# Mutating a minibinder against an Oscillospiraceae phosphoesterase

The target is a phosphoesterase from Oscillospiraceae, possibly a single domain of it.

Target sequence: MTPATVAGLAALAGLDMIAICDHNTAGNVRAVQQAASILAPGLLVLPGIELTCAEELHMVCLFPTAEAAEAAGAEIYAALPPIKNREEIFGAQLLMDAEDNETGRLEKLLSNATSISIDDAPAFVAQYGGFCYPAHIDRDSMSVLAALGEVPDYLGFQTVEVAEPEKFFFQGKNAAYTERYHILTCSDAHRPEALLPDASRALHLPECSFEALKATLTTPKT

Starting binder: MEVKAIFRVSTYPDGEREPILTRKKLAEFLEMIENGEVKLKSLEIEPTEDGESARVKFERVRN

Co-folded model of the target and the binder:
Amino acid sequence: MTPATVAGLAALAGLDMIAICDHNTAGNVRAVQQAASILAPGLLVLPGIELTCAEELHMVCLFPTAEAAEAAGAEIYAALPPIKNREEIFGAQLLMDAEDNETGRLEKLLSNATSISIDDAPAFVAQYGGFCYPAHIDRDSMSVLAALGEVPDYLGFQTVEVAEPEKFFFQGKNAAYTERYHILTCSDAHRPEALLPDASRALHLPECSFEALKATLTTPKT
Amino acid sequence: MEVKAIFRVSTYPDGEREPILTRKKLAEFLEMIENGEVKLKSLEIEPTEDGESARVKFERVRN
């Protein structure tokens, strides 16, 4: 999805908040924010990155500003292996402006594991004023449960994402996660049809802001 | 207050791809897989009718 398309569809859906989380880059975050300033002026566009840790698991990383996300994203991009994209095979990795014009292309194949360990990820993200949480823990690949068999307690996670909560919690299975963690069940939107009102999730926050979200999702549930 | 949110939104496509690759590009792709540079969840290859290319349906390990 292009920056102007994302902003326009989010406006039509009446969304209050979205997070832009491309694999291992923040390169299009600012373009979406700029497009939303015109097309969706009430929309909060959070800067984010979906980090692939060295253990082959995904971490959702959120930042207070595009500048913070871009700085973190530069280190993440440097931590990617020197494997070039093949556009005829994988498609182009476009950098875009707020009007959906191409401004560049990312050379490294983005969907690879970085050298950044999950053990280092919380401190790394916190260095940029951000926070992170394990993505889609219920999936059979690229999740903390698939890679490690558990959510590591020593890293202080207070939130986890569950992709399919009806299946994951079916008949009381995995109920301990709801007692231990804040559970995010927000959609992972890669296509226009995923930006519909029915795909949205209701968050209960003191206000619609990065700092309120961070405080809510990093406060122990107990 | 209630906040209507979608986490996460991606500006890049994901999921299954089905490019038509020349013999040379297919060999390049297979070499990347053999070298461990790309990991796939699924791979299907069907030669085109002219035999000069192949329809390559694949999905990378879940992203």

All structures and binding effects here were predicted, and none was measured in an experiment.

## 1. P19I + F29V

Binder P19 only grazed target E88 and I89, while F29, in the binder's helix, lay against target I89 and F90. The pair scored far below the starting design, which remained the baseline. Both new residues touched I89, but V29 did not reach F90. Losing that aromatic contact may have hurt, though replacing the rigid proline could have too.

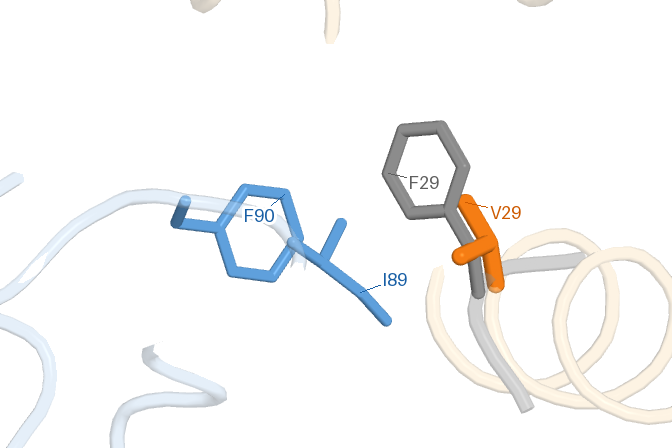
F29V near target I89 and F90, with the old side chain gray, the new one orange and target residues blue. Here and below, any dashes link polar atoms that lie close in one sampled model; only those that persist from model to model count as bonds in the text.

## 2. S10E

Binder loop residue S10 hydrogen-bonded to target H190 and the backbone of A189. Glutamate was predicted to diminish binding. It kept the backbone bond, lost the one to H190 and put a negative charge near target E50 and D188, which probably repelled it.

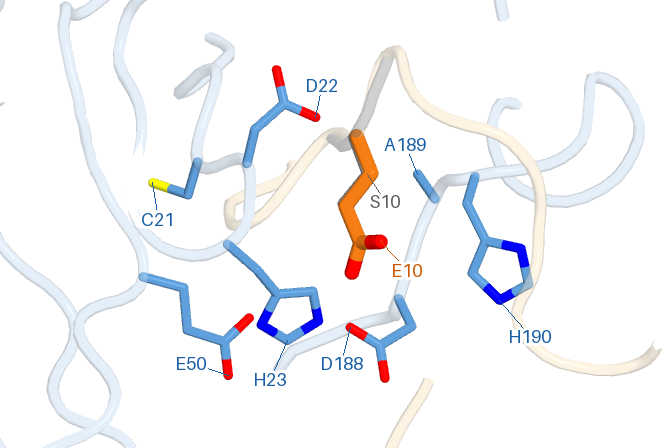
S10E with target E50, D188, A189 and H190.

## 3. F29W

This candidate enlarged the binder ring resting on target I89 and F90. It was far inferior by the score. No reliable bound arrangement emerged, so it is only a guess that tryptophan was too bulky for the site or the binder's fold.

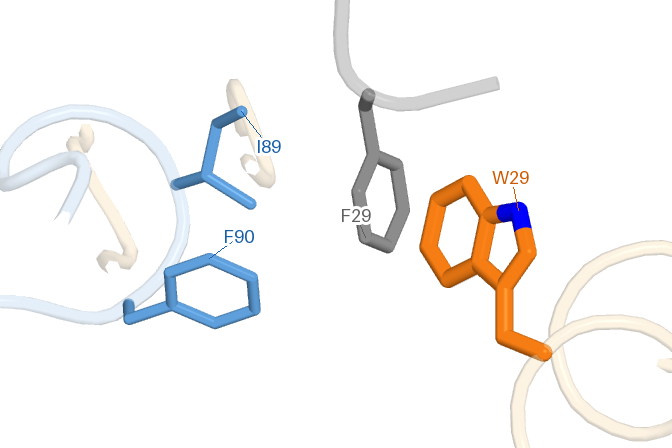
F29W laid onto the earlier design's pose, beside target I89 and F90.

## 4. V3R + V38Y

V3, in the binder's first strand, nestled against target M17, L205 and C208, and loop residue V38 touched target F90. The modelled interaction got much weaker, and the binder's placement became uncertain. A charge among nonpolar groups could explain this, as could a large ring replacing a compact valine.

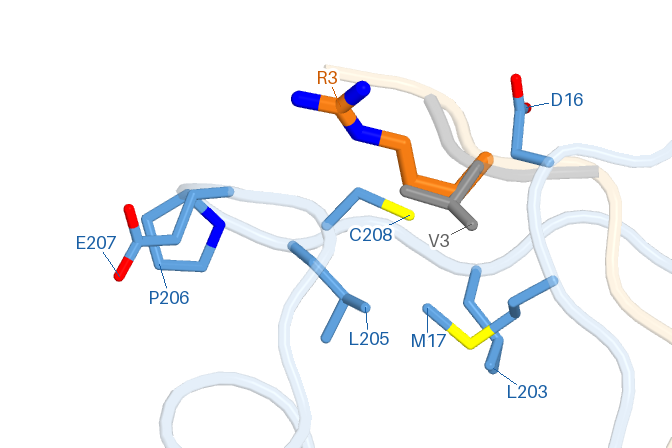
V3R with target M17, L203, L205 and C208.

## 5. V38T + F58G

Binder V38 touched target F90, and F58, in the fourth strand, contacted both I89 and F90. Together the mutations were predicted to diminish binding sharply. T38 still reached F90, whereas G58 made no lasting contact. The missing ring was the likelier cause, especially as glycine also tends to destabilize strands.

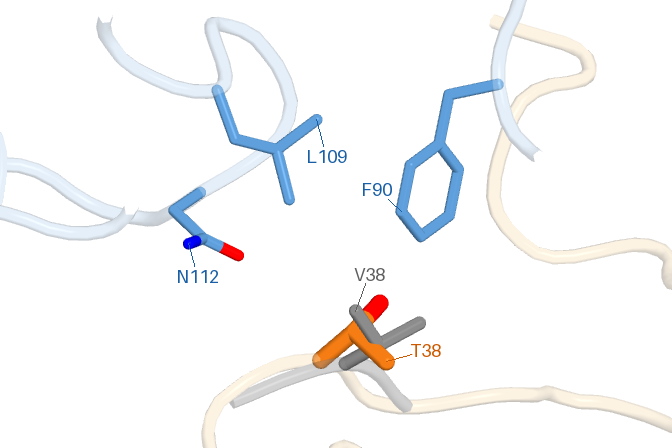
V38T with target F90, L109 and N112.

## 6. M1L + M32R

Binder M1 paired with the backbone of target L205 and touched E207, while helix residue M32 leaned on target R86 and F90. This candidate scored far below the baseline and could not be placed with confidence. An arginine facing R86 might have been repelled, but the mutations were not tested separately.

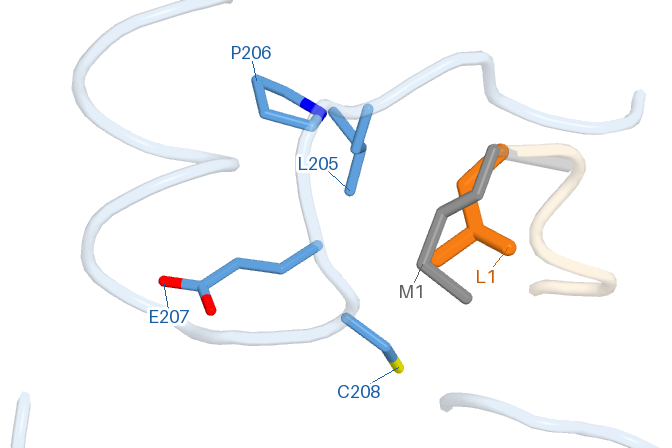
M1L near target L205 and E207.

## 7. A5S

In the binder's first strand, A5 touched target M17 and L203 and paired with the backbone of R201. Predicted binding was essentially unchanged, so alanine stayed. Serine kept M17, lost L203 and hydrogen-bonded to the R201 backbone, perhaps an even trade.

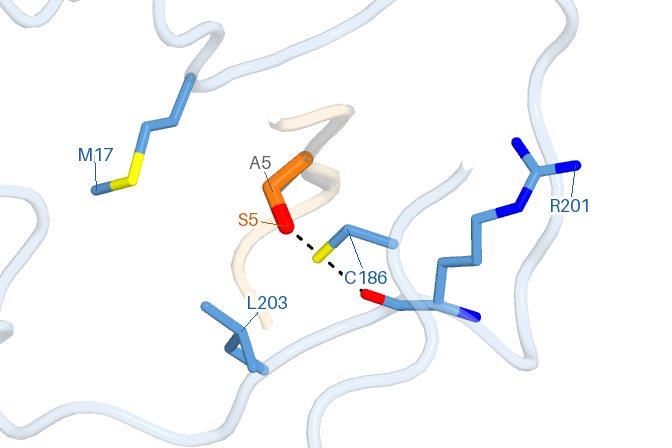
A5S with target M17, R201 and L203.

## 8. V9L + L21F + N63Q

Binder V9 sat against target V6, I18 and I20, with backbone bonds to A19 and C21. Binder L21 touched target E88 and I89, and the terminal N63 made only glancing contacts. The modelled interaction weakened greatly. With no trustworthy pose and three larger side chains, the cause remained unclear.

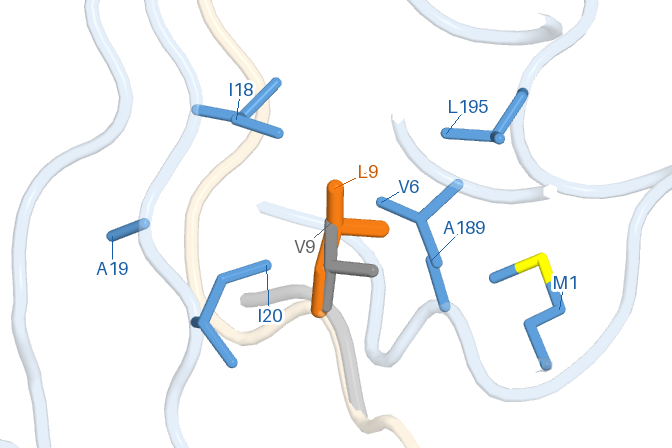
V9L with target V6, I18 and I20.

## 9. A5V + R62N

Binder A5 lay on target M17 and L203. Near the binder's other end, R62 formed a salt bridge with target D188 and a backbone hydrogen bond to S141. The pair was predicted to boost binding and became the baseline.

V5 kept both nonpolar contacts. N62 gave up the salt bridge, hydrogen-bonded to target H23, H58 and the S111 backbone, and touched M142. Valine's preference for strands, the shorter polar residue's new partners, or both may have helped.

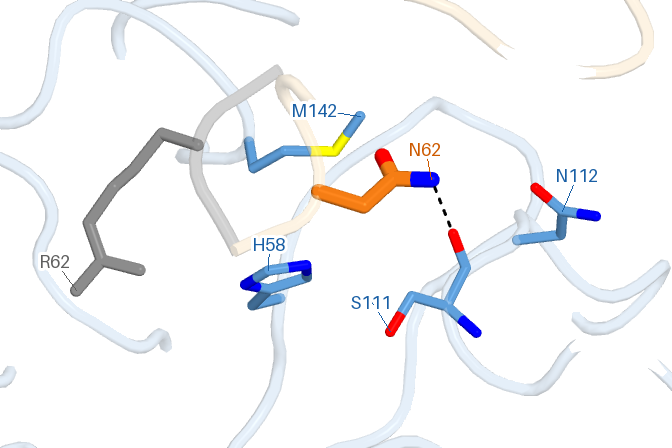
R62N with the old binder laid onto the new pose, near target H58, S111, N112 and M142.

## 10. V3M + E28R + R60H

Binder V3 contacted target M17, L205 and C208, E28 formed a salt bridge with target R86, and R60 rested on target F90. The candidate proved far inferior by the score, with no dependable binding geometry. Reversing the charge opposite R86 was a plausible cause, although neither of the other mutations could be excluded.

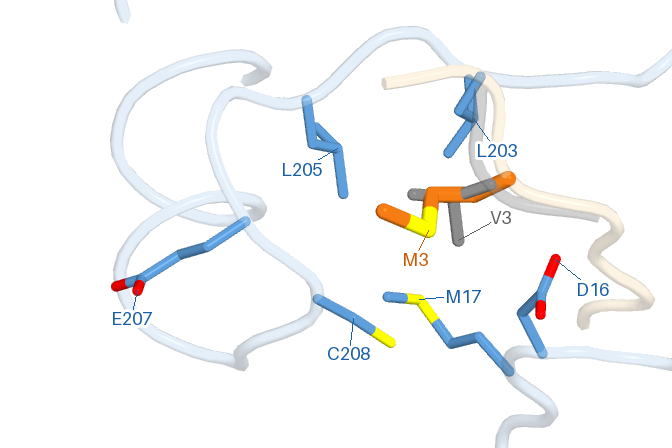
V3M with target M17, L205 and C208.

## 11. K4R + F58W

Binder K4 touched target L15 and bonded through its backbone to D16 and M17, while binder F58 lay on target I89 and F90. Despite their conservative chemistry, the mutations scored far below the baseline. R4 kept the backbone bonds but lost L15, and W58 retained both partners. Binder R17 also lost its bond to the target I89 backbone. These modest shifts did not readily explain so large a drop.

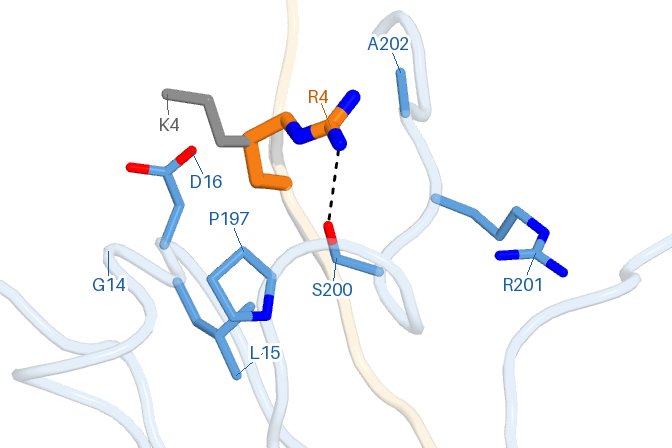
K4R near target L15 and D16.

## 12. Y12M

Binder loop residue Y12 touched target D22, Q93, L94 and L110 and hydrogen-bonded to the L94 backbone. With methionine, the modelled interaction got stronger, and this candidate became the baseline.

M12 lost L94 but kept the other three neighbours, adding contact with target T25 and a backbone hydrogen bond to D22. A flexible side chain may have let the loop settle better than a rigid ring did. Because it came alone, this mutation could be credited with the gain.

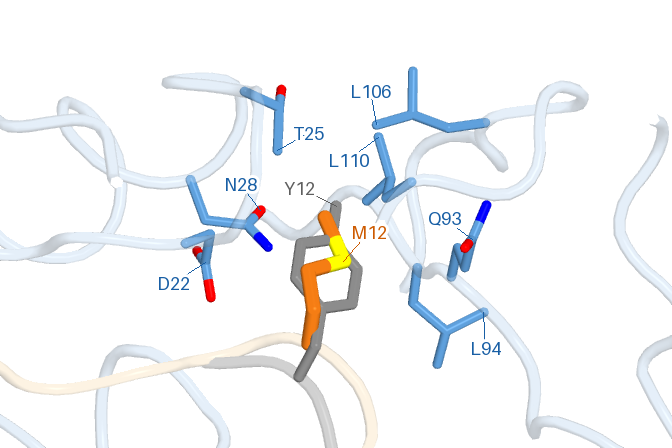
Y12M with target D22, T25, Q93, L94 and L110.

## 13. S10K + K39F + V61F

Binder S10 bonded to target A189 and H190, K39 formed a salt bridge with target E56, and V61 touched target M142. The combination was predicted to diminish binding.

K10 gained a salt bridge to target E50 but lost the H190 hydrogen bond. F61 additionally reached target H23, H58 and S111, while F39 scarcely met E56. Losing the E56 bridge may have outweighed the additions, or position 10 may prefer a small residue, which would also fit S10E.

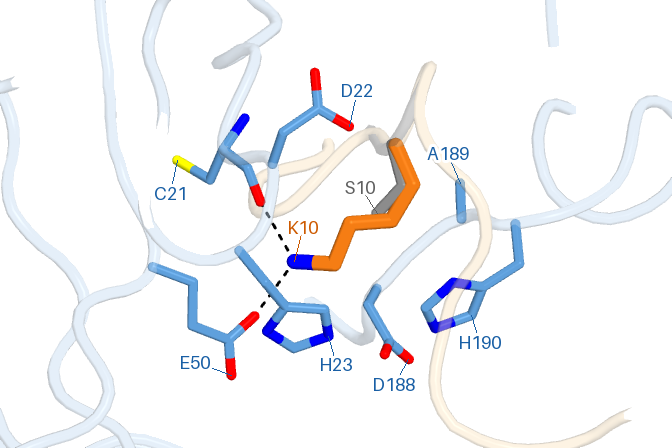
S10K with target C21, H23, E50 and H190.

## 14. P19S + K41H

Both binder residues were peripheral, with P19 brushing target E88 and I89 and K41 brushing target D140 and S141. The candidate scored below the baseline. S19 only skimmed E88, and H41 had no persistent partner. The contacts explained little, though lost loop rigidity or a lost positive charge near D140 could have mattered.

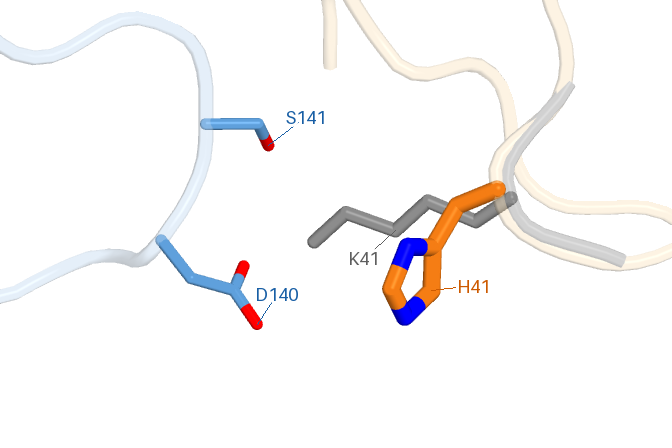
K41H near target D140 and S141.

## 15. R8G + V9I + R60M

Binder R8 formed salt bridges with target E50, E161 and D188. Its neighbour V9 sat against target V6, I18 and I20, and binder R60 touched target F90. This candidate was superior by the score, and all three mutations were kept.

G8 lost every salt bridge but made backbone bonds to target A19 and A189. I9 added contact with target L195, and M60 touched S111 as well as F90. Nearby, binder I6 regained a backbone bond to A19, and S10 traded its H190 hydrogen bond for bonds to target D22 and the M1 backbone. Closer backbone pairing and fuller nonpolar packing may have outweighed the lost charges, but no single mutation could be credited.

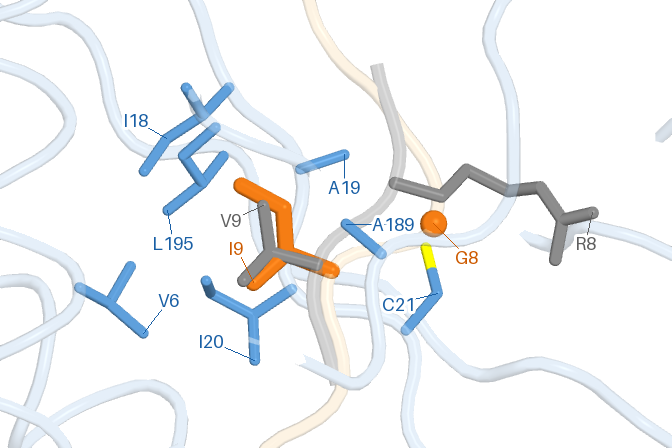
V9I and R8G with target V6, I18, A19, I20, A189 and L195.

## What the predictions favor for this target

The best design carried A5V + R8G + V9I + Y12M + R60M + R62N. It scored far above the start and had a confidently predicted interface.

Final binder: MEVKVIFGISTMPDGEREPILTRKKLAEFLEMIENGEVKLKSLEIEPTEDGESARVKFEMVNN

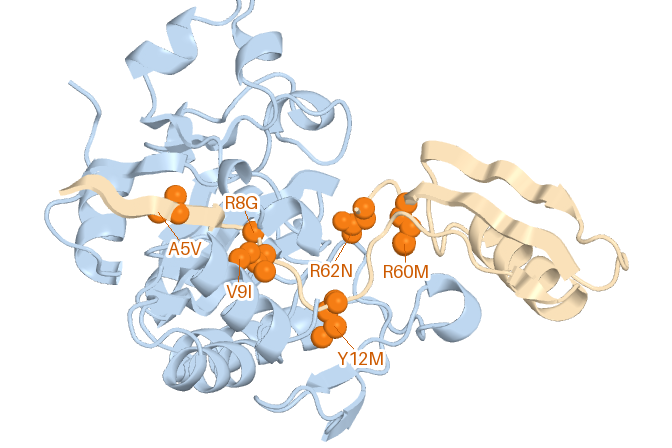
The final complex, with the target pale blue, the binder pale orange and side chains that differ from the start as orange spheres.

The predictions favor an N-terminal binder strand that pairs with the target backbone around M17 to A19 and R201 to L205. Its nonpolar V3, V5, I6 and F7 covered target L15, M17, L203 and their neighbours, although I6 and F7 were never varied. In the following loop, methionine was preferred to tyrosine at 12, and serine was worth keeping at 10. Glycine at 8 and isoleucine at 9 were supported only together with M60.

A second patch, target I89 and F90, was covered by binder L21, F29, M32, V38, F58 and M60. Every candidate that shrank or enlarged F29 or F58 fell far behind, though only F29W was tested alone. At the edges, the best design kept binder E28 opposite target R86 and K39 opposite E56, with a short polar N62 near H58 and S111.

The predictions argue against an acid at binder position 10 and, less directly, against arginine at 3, 28 or 32. Salt bridges alone were a poor guide, since two of the three improving candidates gave some up.